# Shaping a nanobody against a DUF4242 protein

Our target is a DUF4242 domain-containing protein from an Actinomycetes bacterium, and we may be looking at just one domain of it. The site spans helices, their adjoining loops and a stretch of strand.

The target sequence: MPKFLIDRNFSKITEDELGEFAKNSKRMAIERFHDVVWHHSHVVIDPDGVVHTFCIYSAPDEARLRAHAAAFGGHQIDSIAIIAGDVDPDEIAV

The starting binder, a nanobody: QVKLQESGGGLVQPGESLTLSCAVSVRVSSLLGMGWYRQAPGKQREMVASIISDGDTFYLDSVKGRFTVSRDNTKNTVKLQMNSLKPEDTAIYYCNANLEDDSRTYGYWGQGTQVTVSS

Co-folded model of the target and the binder:
């Protein structure tokens, strides 16, 4: 399955509220969206206090990722991009 | 711009029922999903129920079997039927909707409607 990078925008929410979104995202993937696999997320807070997560998921296509997000709702997706690969510094000769 | 307007809140006794309604300014069939969140005093918002474009529904565990989310494409509304209400269901209930446009998924909120279940 392809891998995707998702930029989720939650506006100004608390850490506890982000935790609830994370629980819902995980529960939806495990229980109802078996073809949507959550690997990892990075939490990023911009200078204005807006909370983003940059999430790494596997899914058949973007439509399944958007359906998964809509199932728990309450946030915005700013972008979804396919992950074409990884570059590991340990594998780079100098 | 999508506008959402909740109605149907009120004061009830434990065990009674309420129906919340959310009027939507765009066709409900064009939305990726719609749902209901609630926020009790001193608590964070929590997702209560949602319905997505294919008709699948999702519920908070504590409301399963008591609450039913549905949409009415002809009346352009989404509803939350709340049965067997408990004092712990007391909260402001917010309608939320998601719309896809230009590779983004936008989220919209209503202003909320108060539900109070007497203790």
């Amino acid at each position: 399955m392809p891998k995707f990078l998702i930029d989720r925008n939650f506006s100004k929410i608390t850490e506890d509220e982000l935790g609830e979104f994370a629980k819902n995202s995980k529960r939806m993937a495990i229980e109802r969206f078996h073809d949507v696999v959550w690997h990892h997320s990075h939490v990023v807070i911009d200078p204005d206090g807006v909370v983003h997560t940059f999430c790494i998921y596997s899914a058949p296509d973007e439509a399944r990722l958007r359906a998964h997000a809509a199932a728990f709702g309450g946030h915005q997706i700013d972008s979804i991009a396919i992950i074409a690969g990884d570059v590991d510094p340990d594998e780079i000769a100098v | 711009q999508v506008k959402l307007q909740e109605s149907g809140g009120g004061l009830v006794q434990p065990g009674e029922s309420l129906t919340l309604s959310c009027a939507v300014s765009v066709r409900v069939s064009s939305l990726l999903g719609m749902g209901w969140y609630r926020q009790a005093p001193g608590k964070q918002r929590e997702m209560v129920a949602s319905i997505i474009s294919d008709g699948d529904t999702f519920y908070l565990d504590s409301v399963k079997g008591r609450f039913t989310v549905s949409r009415d494409n002809t009346k352009n509304t989404v509803k939350l039927q709340m049965n067997s209400l408990k004092p712990e269901d007391t909260a402001i209930y917010y309608c939320n909707a998601n719309l896809e446009d230009d590779s983004r998924t936008y989220g919209y909120w209503g202003q909320g409607t108060q539900v109070t279940v007497s203790s």

Numbering runs sequentially along each chain, without an antibody scheme. Every structure and outcome here is a computed prediction, not an experimental measurement.

At the outset, the binder's framework and CDR2 lie against the target's helices and loops, while CDR3 reaches the strand at target Ile77. Each step modifies the best design so far, the incumbent.

## Step 1: Y59T

We begin with Y59T in CDR2, which scores far below the incumbent. Binder Tyr59 only grazes target Arg27, and threonine makes no lasting contact. Binder Tyr37 also loses its packing on target Gly74. So little direct contact hardly explains the drop; the ring may support the binder's own structure.

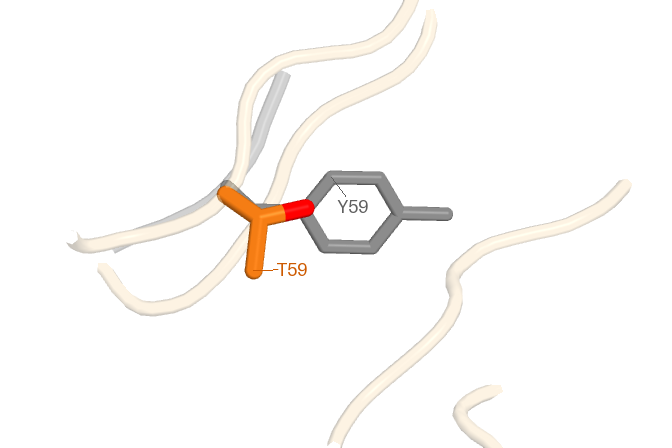
Y59T, with the old side chain gray, the new one orange, and no target residue (blue in these close-ups) near enough to draw. In every panel, a dashed line is a polar contact in that particular model; the text goes by what most predictions agree on, which may be fewer bonds.

## Step 2: S50I

S50I, also in CDR2, scores far below the incumbent. Binder Ser50 hydrogen-bonds to the backbone of target Ala71, and with isoleucine the complex cannot be placed reliably. The branched side chain lacks the hydroxyl and may also crowd the helix.

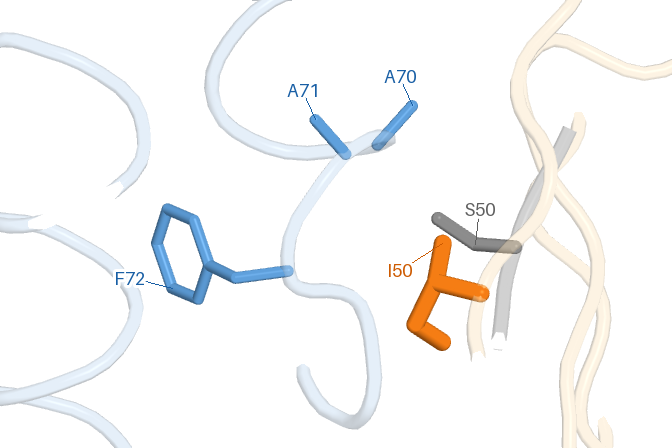
S50I with target Ala70, Ala71 and Phe72.

## Step 3: G33Q

In CDR1, G33Q scores far below the incumbent. Binder Gly33 just brushes target Ala70, while glutamine leaves the binding arrangement uncertain. Perhaps there is no room for it, or the backbone needs glycine's flexibility.

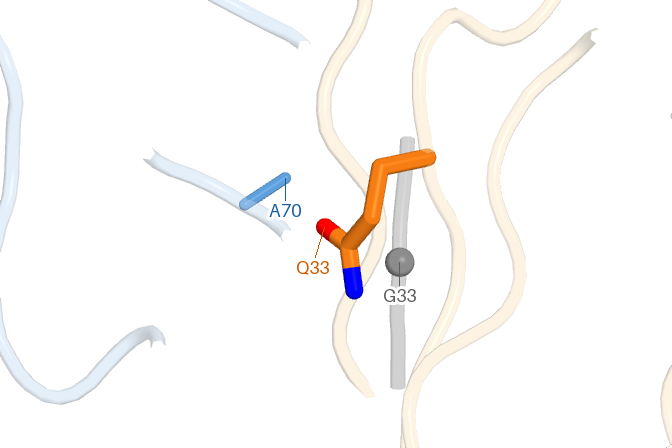
G33Q with target Ala70.

## Step 4: G33Q and S103G

Pairing G33Q with S103G in CDR3 again scores far below the incumbent. Binder Ser103 uses its backbone to hydrogen-bond to target Arg66, but the variant gives no dependable complex to compare. Since G33Q does that alone, we learn little about S103G.

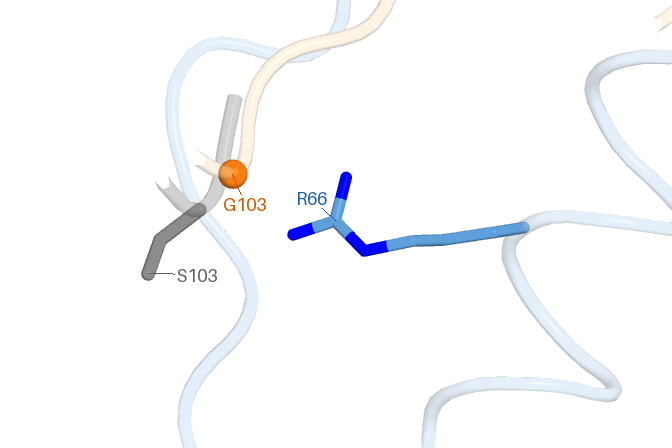
S103G with target Arg66.

## Step 5: F58V and Y59R

Together, the CDR2 substitutions F58V and Y59R score far below the incumbent. Binder Phe58 rests on target Met28, Arg32, Phe33 and Ala71, a surface valine is probably too small to cover. Yet the Tyr59 ring goes too, and with no trustworthy arrangement we cannot divide the blame.

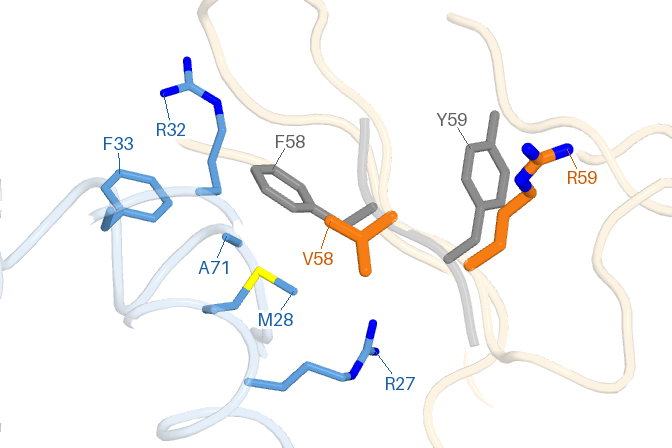
F58V and Y59R with target Arg27, Met28, Arg32, Phe33 and Ala71.

## Step 6: F58Y

F58Y alone scores far below the incumbent. It adds only a hydroxyl to the ring lying on target Met28 and Phe33, yet the model no longer settles on a complex. This largely nonpolar patch may offer that hydroxyl neither space nor a partner.

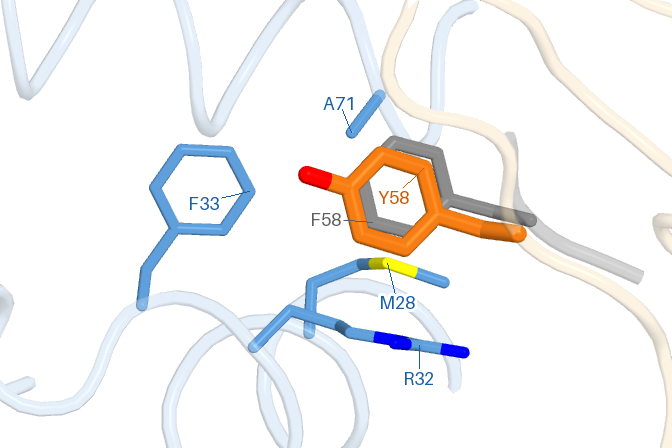
F58Y with target Met28, Arg32, Phe33 and Ala71.

## Step 7: E100L and S103R

With E100L and S103R in CDR3, the design scores above the incumbent and replaces it. Binder Leu100 keeps the glutamate's packing on target Arg66 but gives up its salt bridge. Binder Arg103 retains the backbone hydrogen bond to Arg66, and adds a salt bridge to target Glu62 and a hydrogen bond to the Ile80 backbone. These gains may outweigh the lost bridge and the like charge near Arg66, though neither substitution is tested alone. Both carry forward.

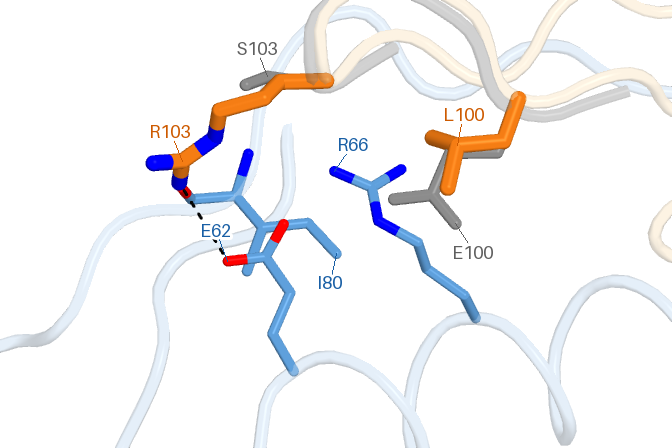
E100L and S103R with target Glu62, Arg66 and Ile80.

## Step 8: G33N and S50G

G33N with S50G scores far below the new incumbent. The binder gains bulk beside target Ala70 and loses the hydroxyl that bonds to Ala71, and no reliable complex emerges. Either substitution could be responsible.

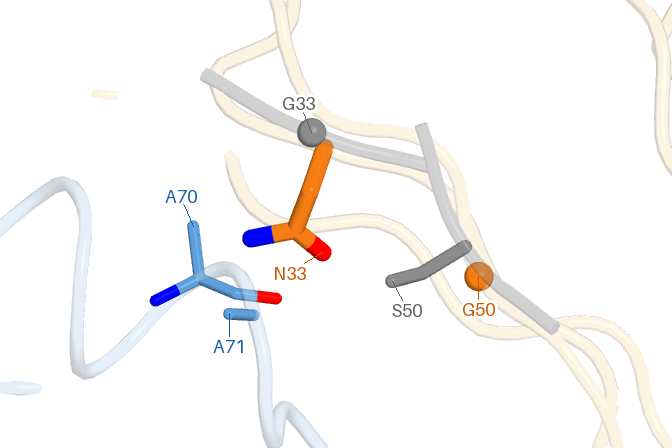
G33N and S50G with target Ala70 and Ala71.

## Step 9: D56L and F58Y

Back in CDR2, D56L plus F58Y scores far below the incumbent. Binder Asp56 skims target Arg32, and leucine merely skims Arg32 and Phe33. Tyr58 keeps only Met28 from the phenylalanine's patch, and binder Gln44 loses a hydrogen bond to target Glu20. Leucine evidently does not rescue the tyrosine.

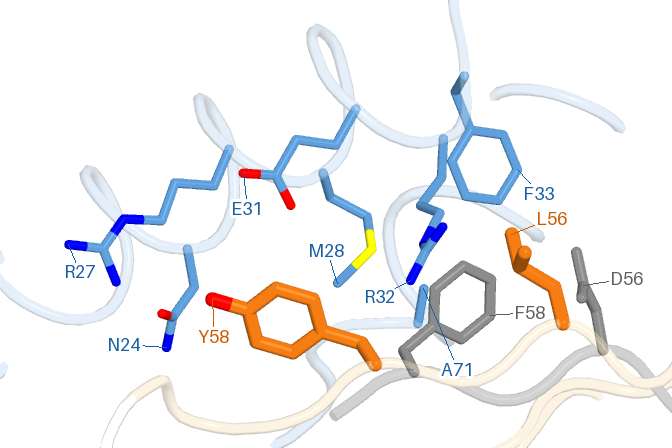
D56L and F58Y with target Asn24, Arg27, Met28, Glu31, Arg32, Phe33 and Ala71.

## Step 10: N98L and T105Q

The CDR3 pair N98L and T105Q scores about level with the incumbent, which stays. Binder Leu98 trades asparagine's hydrogen bond to the target His75 backbone for packing on Ala70 and Gly73. Binder Gln105 keeps threonine's packing and backbone pairing with target Ile77 but loses its bond to Arg66. The bond from binder Gln44 to target Glu20 also goes. New packing may roughly offset the lost bonds.

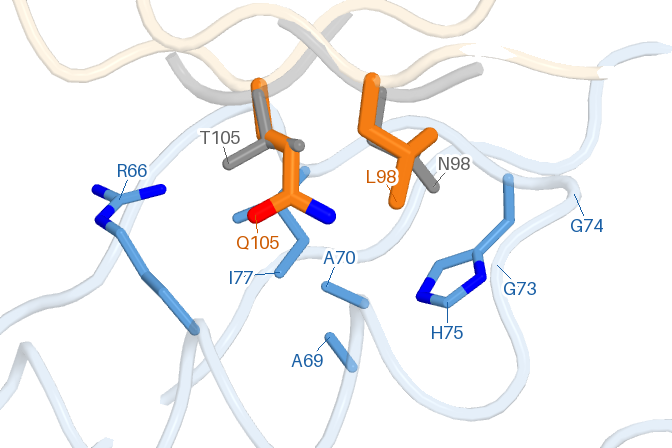
N98L and T105Q with target Arg66, Ala69, Ala70, Gly73, Gly74, His75 and Ile77.

## Step 11: S50K

S50K scores far below the incumbent. Replacing the serine that bonds to target Ala71 with a long, charged lysine leaves the binder's placement unresolved. Taken with isoleucine and glycine, this suggests a need for both small size and a hydrogen-bonding group.

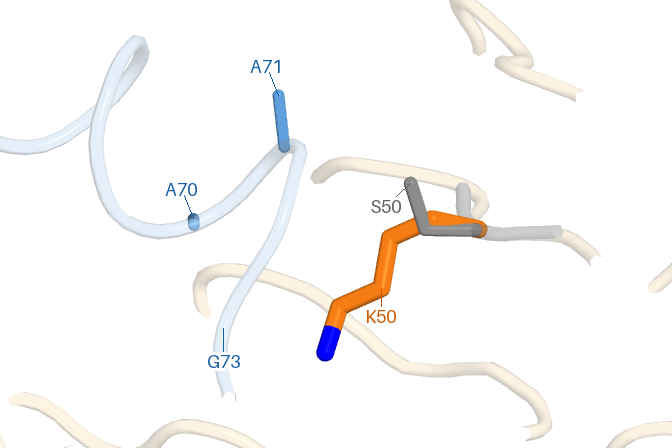
S50K with target Ala70, Ala71 and Gly73.

## Step 12: F58D

Next comes F58D, which scores far below the incumbent. Binder Asp58 forms a salt bridge with target Arg27 and still touches Met28 and Arg32. However, it loses the ring's packing on Phe33 and Ala71 and sits near the like-charged Glu31. A salt bridge seems a poor exchange for nonpolar coverage here.

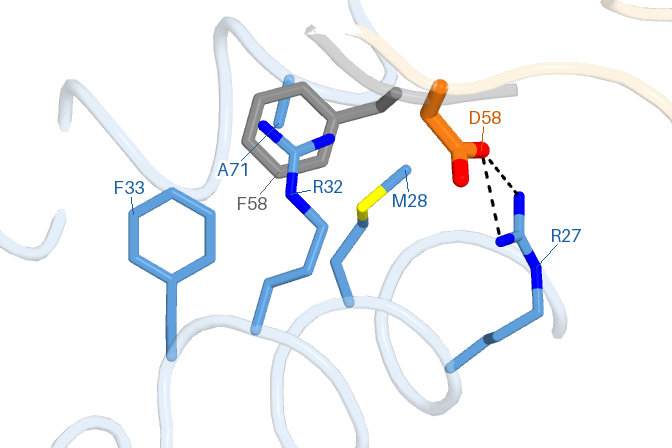
F58D with target Arg27, Met28, Arg32, Phe33 and Ala71.

## Step 13: N98Q

N98Q scores above the incumbent and is carried forward. Binder Asn98 hydrogen-bonds to the backbone of target His75; glutamine keeps that bond and also reaches the Ala70 backbone. The extra methylene plausibly lets the amide bridge helix and loop.

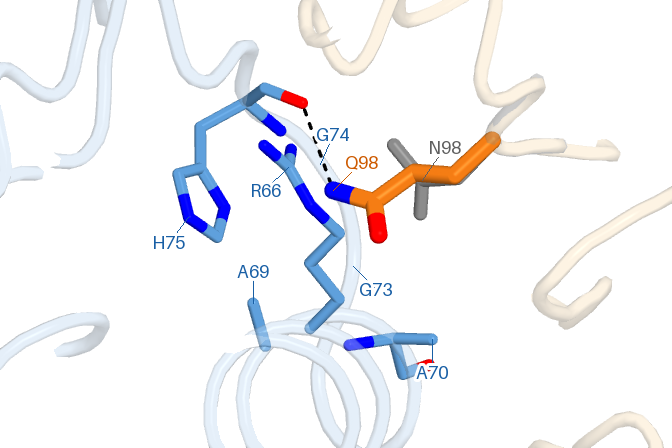
N98Q with target Arg66, Ala69, Ala70, Gly73, Gly74 and His75.

## Step 14: R104I

Further along CDR3, R104I scores above the incumbent and takes its place. Binder Arg104 packs on target Asp78 without a salt bridge, whereas isoleucine packs on both Gln76 and Asp78. Its branched shape may suit this strand surface. Meanwhile, binder Met47 shifts its packing from target Phe72 to Met28.

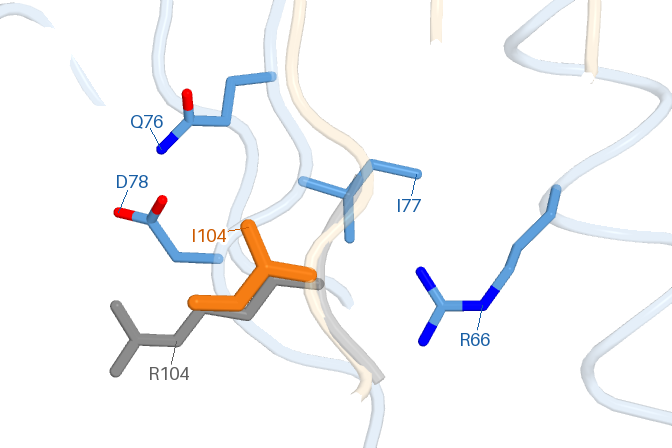
R104I with target Arg66, Gln76, Ile77 and Asp78.

## Step 15: L100G

L100G scores below the incumbent. Binder Leu100 lies against target Arg66, and glycine holds no steady contact. Binder Gln44 also loses its hydrogen bond to target Thr14 and its packing on Glu17. Both glutamate and leucine can cover the arginine, so that packing probably matters.

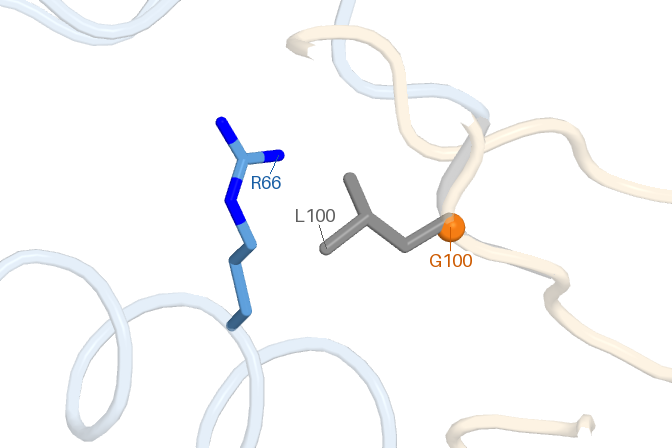
L100G with target Arg66.

## Step 16: G107L

Still in CDR3, G107L scores below the incumbent. Binder Gly107 scarcely meets target His75 and Gln76; leucine packs on Gly74 and His75, and binder Gln98 gains packing on Ala70. But binder Asn96 loses its bond to the target Gly74 backbone, Gln44 its bond to Thr14, and Met47 its packing on Met28. The added bulk may nudge the binder out of position.

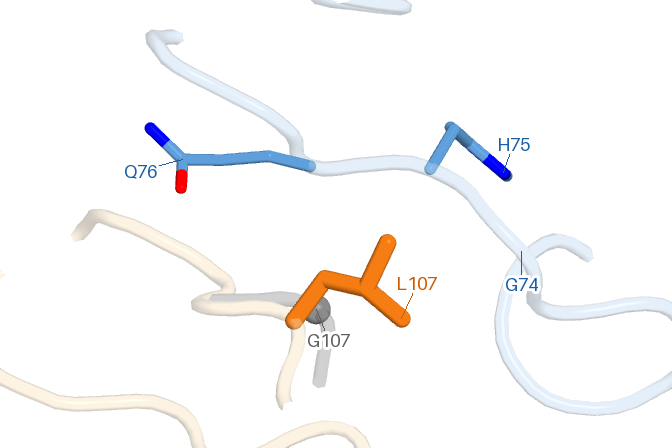
G107L with target Gly74, His75 and Gln76.

## Step 17: Y106T

Y106T, in the same loop, scores below the incumbent. Tyrosine and threonine alike only graze target Gln76, so the contacts leave this result unexplained.

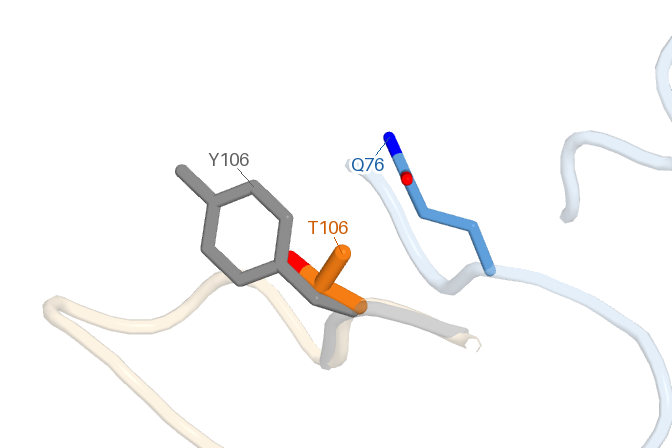
Y106T with target Gln76.

## The resulting design

The best design carries N98Q, E100L, S103R and R104I, all in CDR3. It scores far above the start, with a confidently predicted interface.

Its sequence: QVKLQESGGGLVQPGESLTLSCAVSVRVSSLLGMGWYRQAPGKQREMVASIISDGDTFYLDSVKGRFTVSRDNTKNTVKLQMNSLKPEDTAIYYCNAQLLDDRITYGYWGQGTQVTVSS

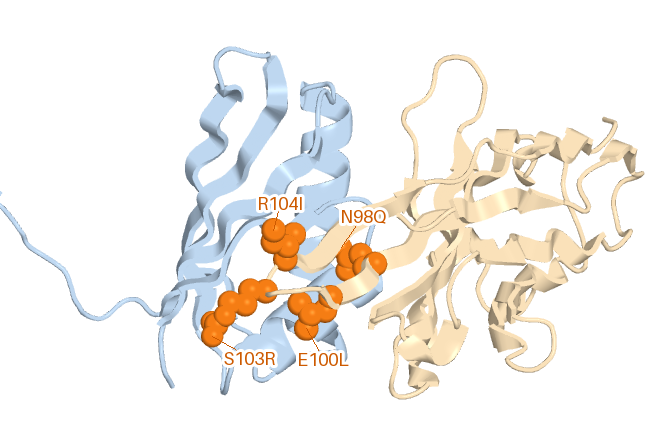
The final complex, with the target pale blue, the binder pale orange and the side chains that differ from the start as orange spheres.

## What this target wants

The predictions favor a binder that hydrogen-bonds to the target's backbone from Ala70 to Ile77. Binder Tyr37, Ser50, Asn96, Gln98 and Thr105 supply those bonds, with a small hydroxyl preferred at 50 and the longer amide at 98. Binder Ile52 and Trp109 pack alongside, though neither is varied here.

They also favor a plain phenyl ring at binder position 58, covering target Met28, Arg32, Phe33 and Ala71. In CDR3, they favor a side chain that packs on target Arg66 at position 100 and a branched nonpolar one over Gln76 and Asp78 at 104. Arg103 arrives together with Leu100, but its salt bridge is absent from the final model, so its own contribution is uncertain.

The changes to avoid, on these predictions, are added bulk at binder Gly33, Ser50 or Gly107, a hydroxyl or charge at position 58, and glycine at 100. Binder Tyr59 and Tyr106 are also best kept, even though they hardly meet the target.